User: The target is a DUF4440 domain-containing protein from Mesorhizobium.

Target sequence: MLSGGTQETWVMSVTSDKPEHVATAFANAWNRHDMDEFASLFASDANFVNVVGVWWKNRSEIEAAHRATHDTMFRDSRLEGDISSVVELAPGLASVHYTWTLTGAFAPDGSPAGVRKGILLLIVQEGQSGWRIKVAQNTDIVPGAIAPAGSKG

Starting minibinder sequence: MSKEERHKLFRKIADEYLEKLRELMKKLRKAIEEKNPSEEVKYRVKRIAEEIFQYLMFIKYNEDLTREEVREIIEEVEEDFAILKEILEEIRAM

The predicted pose of the binder on its target:
């Protein structure tokens, strides 16, 4: 690959010819802060659970949530990462694990949030025009932390 | 009340809660600086604050939420505020 990172033609492969390229498209749309392109990666009935346990039940909710965060806490953020696993679950159905690093985010009080790391699971489904996200689950990697009991009650 | 008028009201409610969050985070930041709790406690504070923020921002950006859906979200927000206040008192008591 080229020095300085990987670049792909996002628009030409939004619905992707391979399941793992959906993760690359996710990062590209995130980094462009283009929430129309970001939302287009998802099936209309997709489900997404984020790192703090907020659960979005369709593409419209996923779009609204990311417009909100990309206007605020993520407006200057950059997402980089590696595809860590691709598993074919059935014909036209795959899981993709994307291990990411996020820089440039802000905390709710406007202060810099520091470097964040995590693992994004995408369950992707092949349709007529390529692969799209059906389920997403995101998990923070927190060095030295033990998973807290009952983080929300 | 029209959809637009209802959403404007919901945005006002969310903004009031966002102001409360900002003030509570100032107190938490001060207590954390003074008492230096564990990394687990610091992470828990950050996670709950982000959850509150994301719920409130979702209210502001989703024009299709019903009154009942907003009420349910605010109930979750209120529970999270209670947890943060409890953590603040635990930190102060260290």
């Amino acid at each position: 690959m080229l020095s300085g990172g990987t670049q792909e033609t996002w628009v030409m492969s939004v619905t992707s010819d391979k399941p793992e390229h959906v993760a690359t498209a996710f990062a590209n749309a995130w980094n462009r802060h283009d929430m129309d392109e970001f939302a287009s990666l998802f099936a209309s009935d997709a489900n997404f659970v984020n790192v703090v346990g907020v659960w979005w039940k369709n593409r419209s909710e996923i779009e609204a949530a990311h417009r909100a965060t990309h206007d605020t806490m993520f407006r200057d953020s950059r997402l980089e990462g590696d595809i860590s696993s691709v598993v074919e679950l059935a014909p036209g159905l795959a899981s993709v694990h994307y291990t990411w690093t996020l820089t440039g985010a802000f905390a709710p009080d406007g202060s810099p949030a520091g470097v964040r790391k995590g693992i994004l699971l995408l369950i992707v489904q092949e349709g007529q025009s390529g692969w799209r996200i059906k389920v997403a689950q995101n998990t923070d990697i927190v060095p030295g932390a033990i998973a807290p009991a009952g983080s929300k009650g | 009340m029209s959809k637009e008028e209802r959403h404007k009201l919901f945005r006002k409610i969310a903004d009031e809660y966002l102001e409360k969050l900002r003030e509570l985070m100032k107190k938490l930041r001060k207590a954390i600086e003074e008492k230096n709790p564990s990394e687990e406690v610091k992470y828990r504070v950050k996670r709950i604050a982000e959850e509150i923020f994301q719920y409130l921002m979702f209210i502001k950006y989703n024009e299709d939420l019903t009154r009942e859906e907003v009420r349910e979200i605010i109930e979750e927000v209120e529970e999270d505020f209670a947890i943060l206040k409890e953590i603040l008192e635990e930190i102060r008591a260290m």

Model: All structures and binding changes here are computed predictions, not laboratory measurements.

User: Can you tell me whether F53Y with Y55R damages the interface?

Model: Yes, binding likely suffers, so the starting design remains the baseline. Both edits lie in binder helix 2. Tyr53 keeps the phenylalanine's contacts with target Thr72, Met73 and Pro108 and adds a hydrogen bond to Thr72, while Arg55 rests against target Val54 as the tyrosine does. These contacts don't explain the decline, and this trial cannot separate the edits.

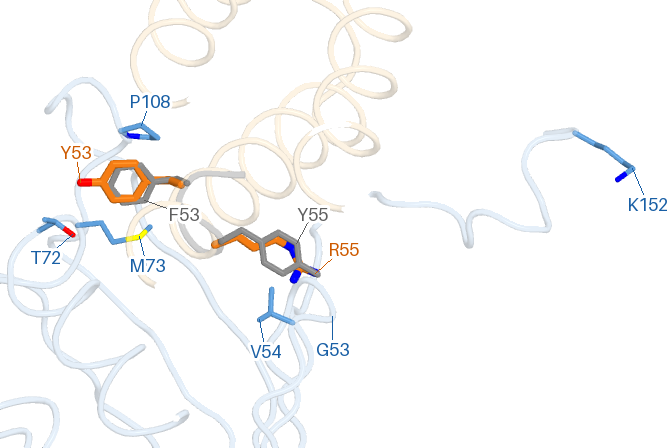
F53Y and Y55R near target Val54, Thr72, Met73 and Pro108, with old side chains gray, new ones orange and target residues blue. Here and below, any dashes link polar atoms that lie close in one sampled model; the text follows the consensus of the predictions, so the two can differ.

User: What happens to binding when the binder carries F53L and E76R?

Model: Binding probably deteriorates. Leu53 still meets target Met73 and Pro108 but no longer reaches Thr72. Binder Tyr61 also loses target Arg67, though binder Arg29 gains a hydrogen bond to target Ser111. Position 76, in helix 3, has no lasting target contact either way, so losing the ring at 53 is the likelier cause, although it isn't isolated.

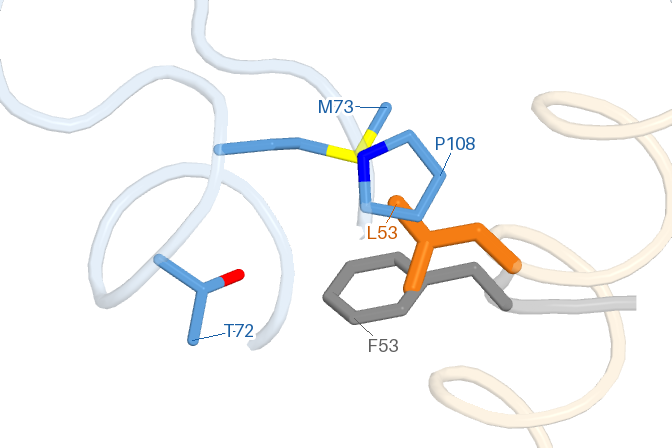
F53L beside target Thr72, Met73 and Pro108.

User: Statement: E51R would impair recognition of the target. True?

Model: Not true; recognition is predicted to improve greatly, and E51R enters the baseline. In helix 2, Glu51 simply lies against target Val52. Arginine keeps that contact and hydrogen-bonds to the backbone of target Val52 and Gly53. It can donate hydrogen bonds to backbone carbonyls, which glutamate cannot, and that plausibly contributes to the gain. Nearby, binder Arg47 forms a salt bridge with target Asp140, while also approaching the like charge of target Arg116.

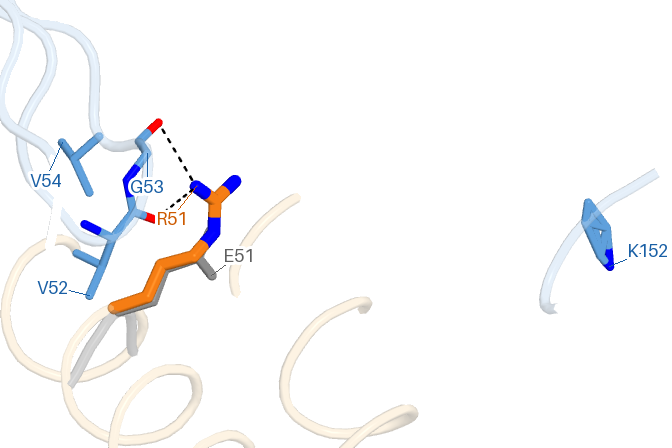
E51R with target Val52, Gly53 and Val54.

User: Claim: the variant with E50A and Q54Y is a better binder than the baseline. Agree or disagree?

Model: Disagree; it is predicted to bind far worse. In helix 2, Glu50 touches target Val52 and Met73 and forms a salt bridge with Arg116, whereas alanine only grazes Val52. Tyrosine at binder position 54 keeps target Thr69 and adds Val52, Trp56 and Met73, but gives up the glutamine's hydrogen bond to Asn50. The added bulk apparently cannot make up for the lost polar pairings, though either edit could be responsible.

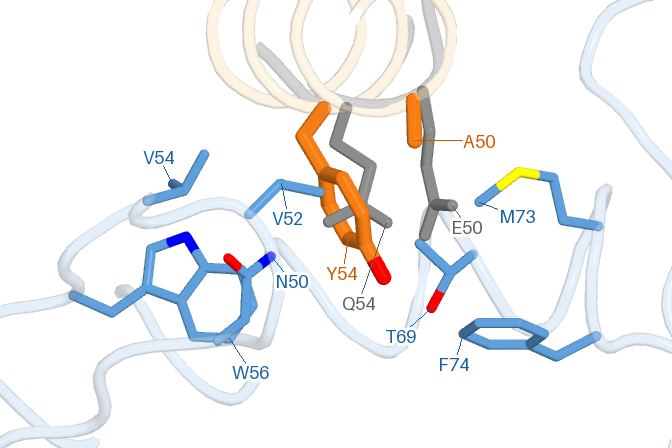
E50A and Q54Y among target Asn50, Val52, Trp56, Thr69 and Met73.

User: Would Y61K disrupt binding to the target?

Model: Yes, binding is expected to weaken. Tyr61, at the end of binder helix 2, lies across target Ala64, Arg67, Ala68 and Asp71 and hydrogen-bonds to Asp71. Lysine makes a salt bridge with that aspartate but loses Ala64 and Arg67. A broad ring seems to suit this helical surface better than a narrow, flexible chain, even one with a complementary charge.

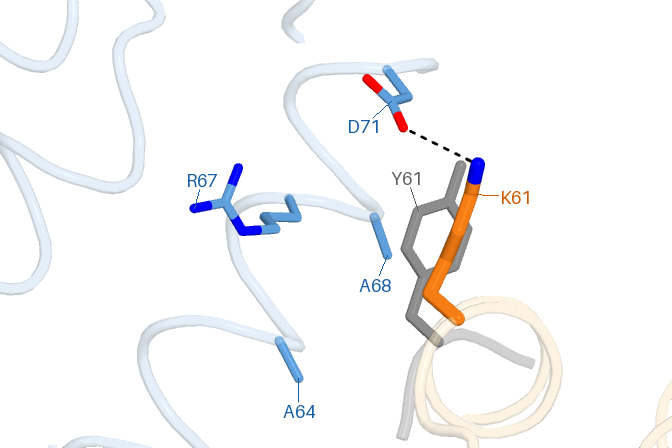
Y61K against target Ala64, Arg67, Ala68 and Asp71.

User: Classify the variant with M25L and Y55R as affinity-enhancing, affinity-reducing or neutral.

Model: Affinity-enhancing, by prediction, so both edits join E51R in the baseline. In helix 1, Met25 has no persistent target contact, while leucine just brushes target Pro108. Arg55 takes over the tyrosine's contact with target Val54, and binder Arg51 loses its hydrogen bond to target Gly53. Nothing here clearly explains the gain, and neither edit earns the credit alone. Since Y55R also appears in the first trial, suspicion there shifts toward F53Y.

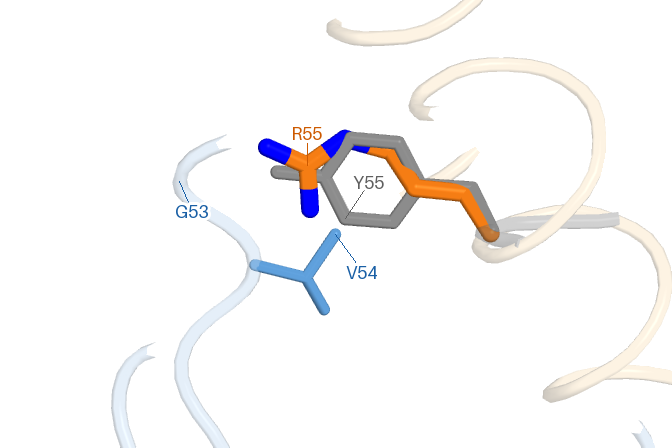
Y55R next to target Gly53 and Val54.

User: Does Y61K damage the interface on this baseline?

Model: Yes, binding likely suffers badly. Lysine again pairs with target Asp71 and touches Ala68, but gives up the tyrosine's wider coverage of the target helix. Binder Gln54 picks up target Met73 without rescuing the design. A loss on both backgrounds strengthens the inference that the ring's packing matters.

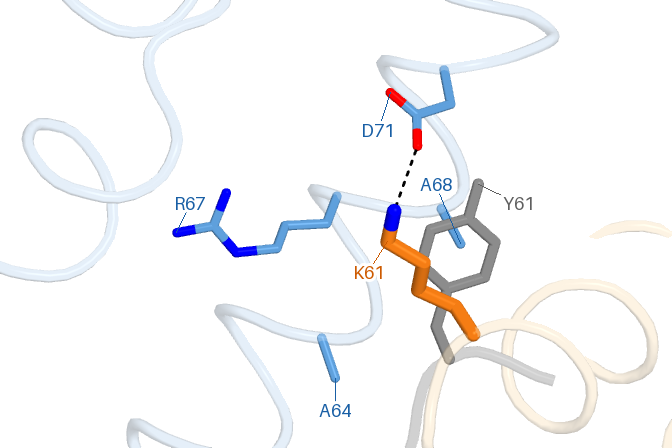
Y61K facing target Ala64, Arg67, Ala68 and Asp71.

User: What happens to binding with K46Q?

Model: Binding probably stays level, and the baseline keeps Lys46. That lysine, in helix 2, has no stable partner on the target. Glutamine makes only glancing contact with target Ala113, while binder Glu50 slips off target Val52. The position appears peripheral.

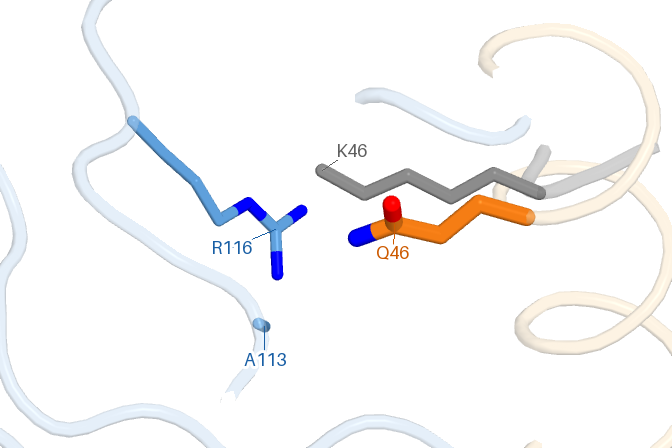
K46Q near target Ala113 and Arg116.

User: Statement: K3Q with Q54A would impair recognition. True?

Model: True, predicted recognition is severely impaired. Position 3, in helix 1, makes no regular target contact with either residue. Alanine at 54 loses the hydrogen bond to target Asn50 and the contact with Thr69. Binder Glu50 also comes away from target Val52 and Met73, and binder Tyr61 from target Ala64. Q54A is the likelier cause, perhaps because glutamine helps seat the helix, though it isn't tested alone.

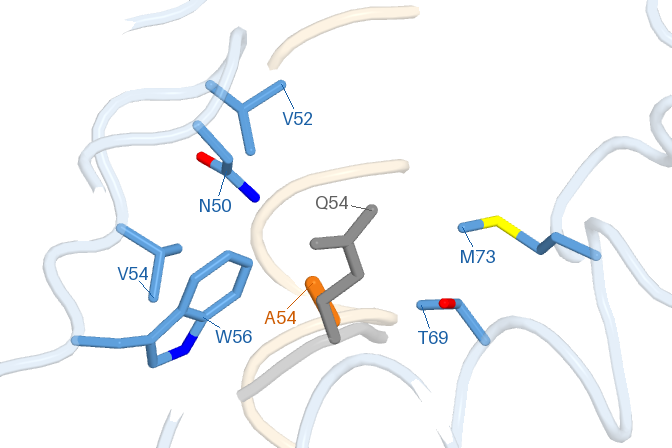
Q54A amid target Asn50, Val52, Thr69 and Met73.

User: Claim: Y43H with Y61M makes a better binder than the baseline. Agree or disagree?

Model: Disagree; the modelled binding is much worse. In helix 2, His43 preserves the tyrosine's hydrogen bond to target Asp140 and its contact with Val142. Binder Met61, however, retains only target Ala68, losing Ala64, Arg67 and the hydrogen bond to Asp71. That points toward position 61, in line with the lysine trials, although Y43H may contribute.

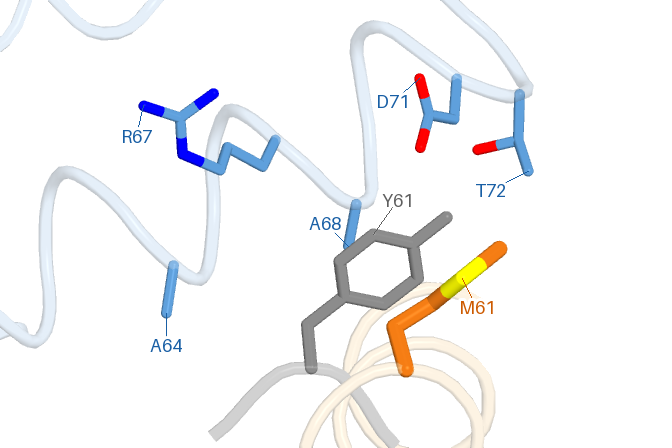
Y61M alongside target Ala64, Arg67, Ala68 and Asp71.

User: Would R55M disrupt binding?

Model: No, predicted binding looks undisturbed, and Arg55 stays in the baseline. Arginine leans on target Val54, whereas methionine only skims it. Neither a positive charge nor close packing seems essential at this binder position.

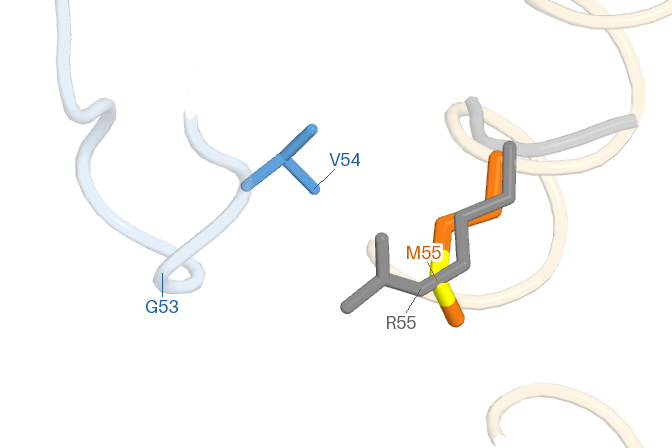
R55M beside target Gly53 and Val54.

User: Is Y43T with R51V affinity-enhancing, affinity-reducing or neutral?

Model: Strongly affinity-reducing, according to the prediction. Binder Thr43 still touches target Val142 but loses the hydrogen bond to Asp140. Binder Val51 still touches target Val52, but its side chain cannot bond to the backbone. Nonpolar contact alone appears insufficient. The E51R result suggests that removing the arginine is costly, but each edit's share is unknown.

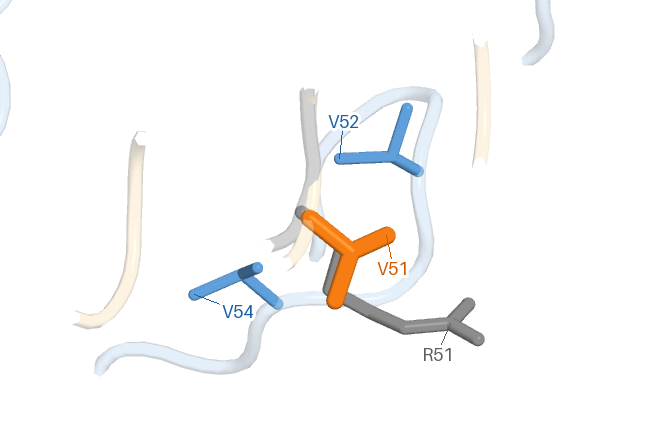
R51V with target Val52 and Val54.

User: Can you tell me whether F53V damages the interface?

Model: Yes, binding likely suffers. Binder Phe53 spans target Thr72, Met73 and Pro108, while valine scarcely reaches Pro108. New contacts from binder Ala49 to target Pro108 and binder Arg51 to target Val54 don't offset the loss. Valine is hydrophobic but probably too short to fill the space between these target loop residues.

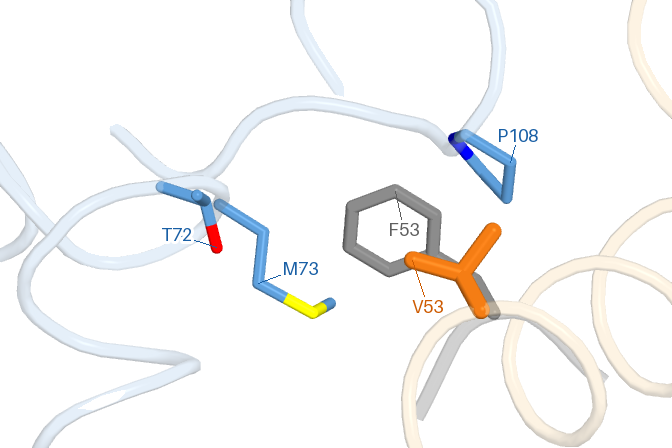
F53V facing target Thr72, Met73 and Pro108.

User: What happens when the binder carries Q54H?

Model: Binding probably deteriorates. Histidine touches target Met73 in place of Thr69 and makes no hydrogen bond to Asn50. Binder Glu50 loses target Val52 and Met73, although binder Met57 gains target Ala68. Tyrosine, alanine and histidine at 54 all miss target Asn50, suggesting that glutamine's reach and amide geometry fit this spot.

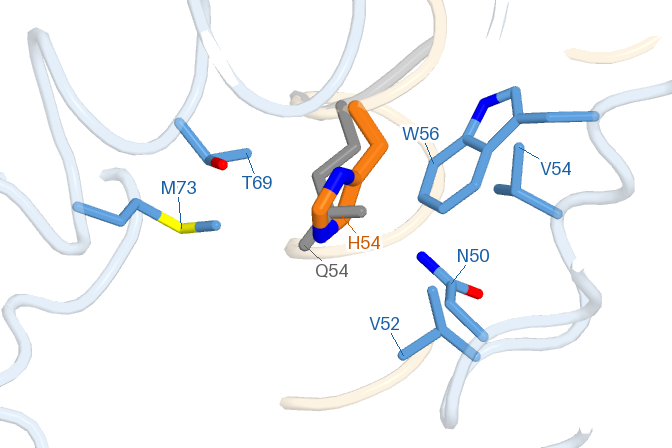
Q54H among target Asn50, Val52, Thr69 and Met73.

User: Statement: N62K would impair recognition. True?

Model: Not true; recognition is expected to improve, and N62K is carried into the baseline. Asn62, in the loop after binder helix 2, makes only faint contact with target Glu61 and Ala64. Lysine settles against both and against target Ser60, to which it also hydrogen-bonds. Its greater length probably bridges the gap. The nearby glutamate may favor a positive charge too, though no salt bridge is predicted.

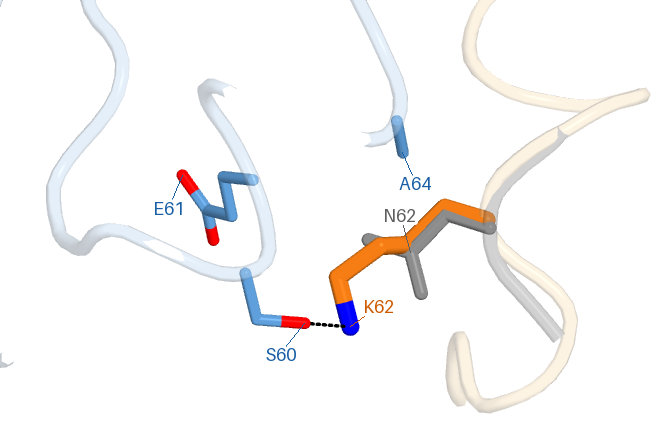
N62K near target Ser60, Glu61 and Ala64.

User: Claim: the K27E variant binds better than the baseline. Agree or disagree?

Model: Disagree; computed binding is about equal, so Lys27 stays. Neither side chain at this helix 1 position engages the target consistently, which probably explains why reversing the charge matters so little.

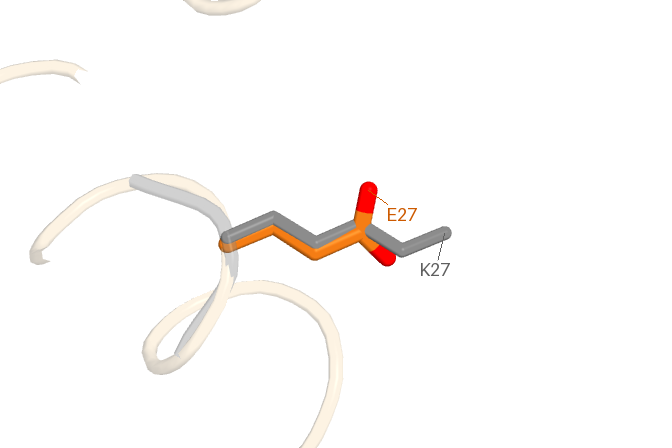
K27E, with no target residue close enough to be drawn.

User: Would K62I disrupt binding?

Model: Yes, it is predicted to weaken binding. Isoleucine keeps target Glu61 and Ala64 but loses Ser60, including the hydrogen bond. This supports the idea that lysine helps through its long reach and polar tip, since neither asparagine nor isoleucine engages that serine.

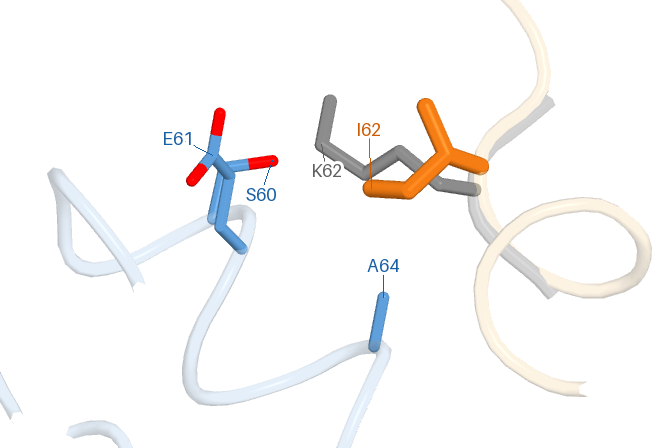
K62I against target Ser60, Glu61 and Ala64.

User: Classify F58R as affinity-enhancing, affinity-reducing or neutral.

Model: Affinity-reducing, by a large predicted margin. In helix 2, Phe58 nestles against target Trp56, Glu61, Ala64 and Ala65. Arginine trades that packing for a salt bridge with Glu61. Its binder neighbors suffer too: Arg55, Tyr61 and Lys62 lose their packing against target Val54, Ala64 and Ser60, respectively. The ring probably anchors this end of the helix on a largely nonpolar patch that suits a charged group poorly.

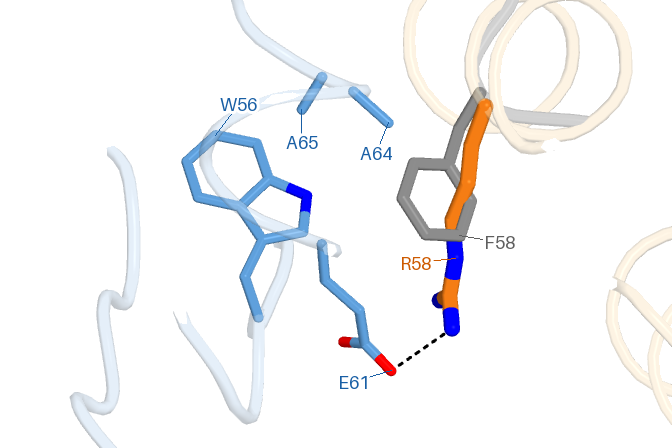
F58R with target Trp56, Glu61, Ala64 and Ala65.

User: Which design ranks best overall?

Model: The one carrying M25L, E51R, Y55R and N62K. Its predicted binding is far better than the starting design's, and its interface is modelled with confidence.

Final sequence: MSKEERHKLFRKIADEYLEKLRELLKKLRKAIEEKNPSEEVKYRVKRIAERIFQRLMFIKYKEDLTREEVREIIEEVEEDFAILKEILEEIRAM

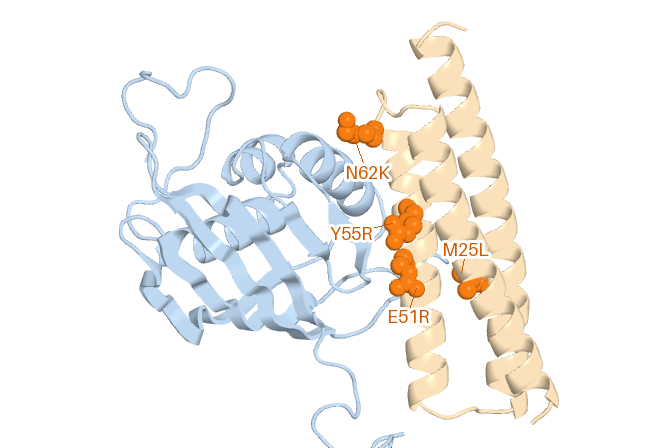
The whole final complex, with the target pale blue, the binder pale orange and the side chains that differ from the start as orange spheres.

User: What does this target want from a binder?

Model: The predictions favor an interface carried by binder helix 2, combining aromatic packing with well-placed polar groups. The preferred rings are Phe53 against target Thr72, Met73 and Pro108, Phe58 on the patch around target Trp56 and Ala65, and Tyr61 along the target helix from Ala64 to Asp71.

For hydrogen bonds, they favor long side chains with donor groups: Arg51 to the backbone of target Val52, Gln54 to target Asn50 and, just past the helix, Lys62 to target Ser60. The best design also keeps salt bridges from binder Arg29, Arg47 and Glu50 to target Asp109, Asp140 and Arg116, respectively, and a hydrogen bond from binder Tyr43 to target Asp140, though no trial isolates their value. Binder positions 27, 46 and 55 tolerate the single edits tried.

The predictions argue against shrinking Phe53, replacing Gln54, or putting an acidic side chain at 51 or a nonpolar one at 62. They also disfavor trading the rings at 58 and 61 for charged side chains, even when the trade creates a salt bridge.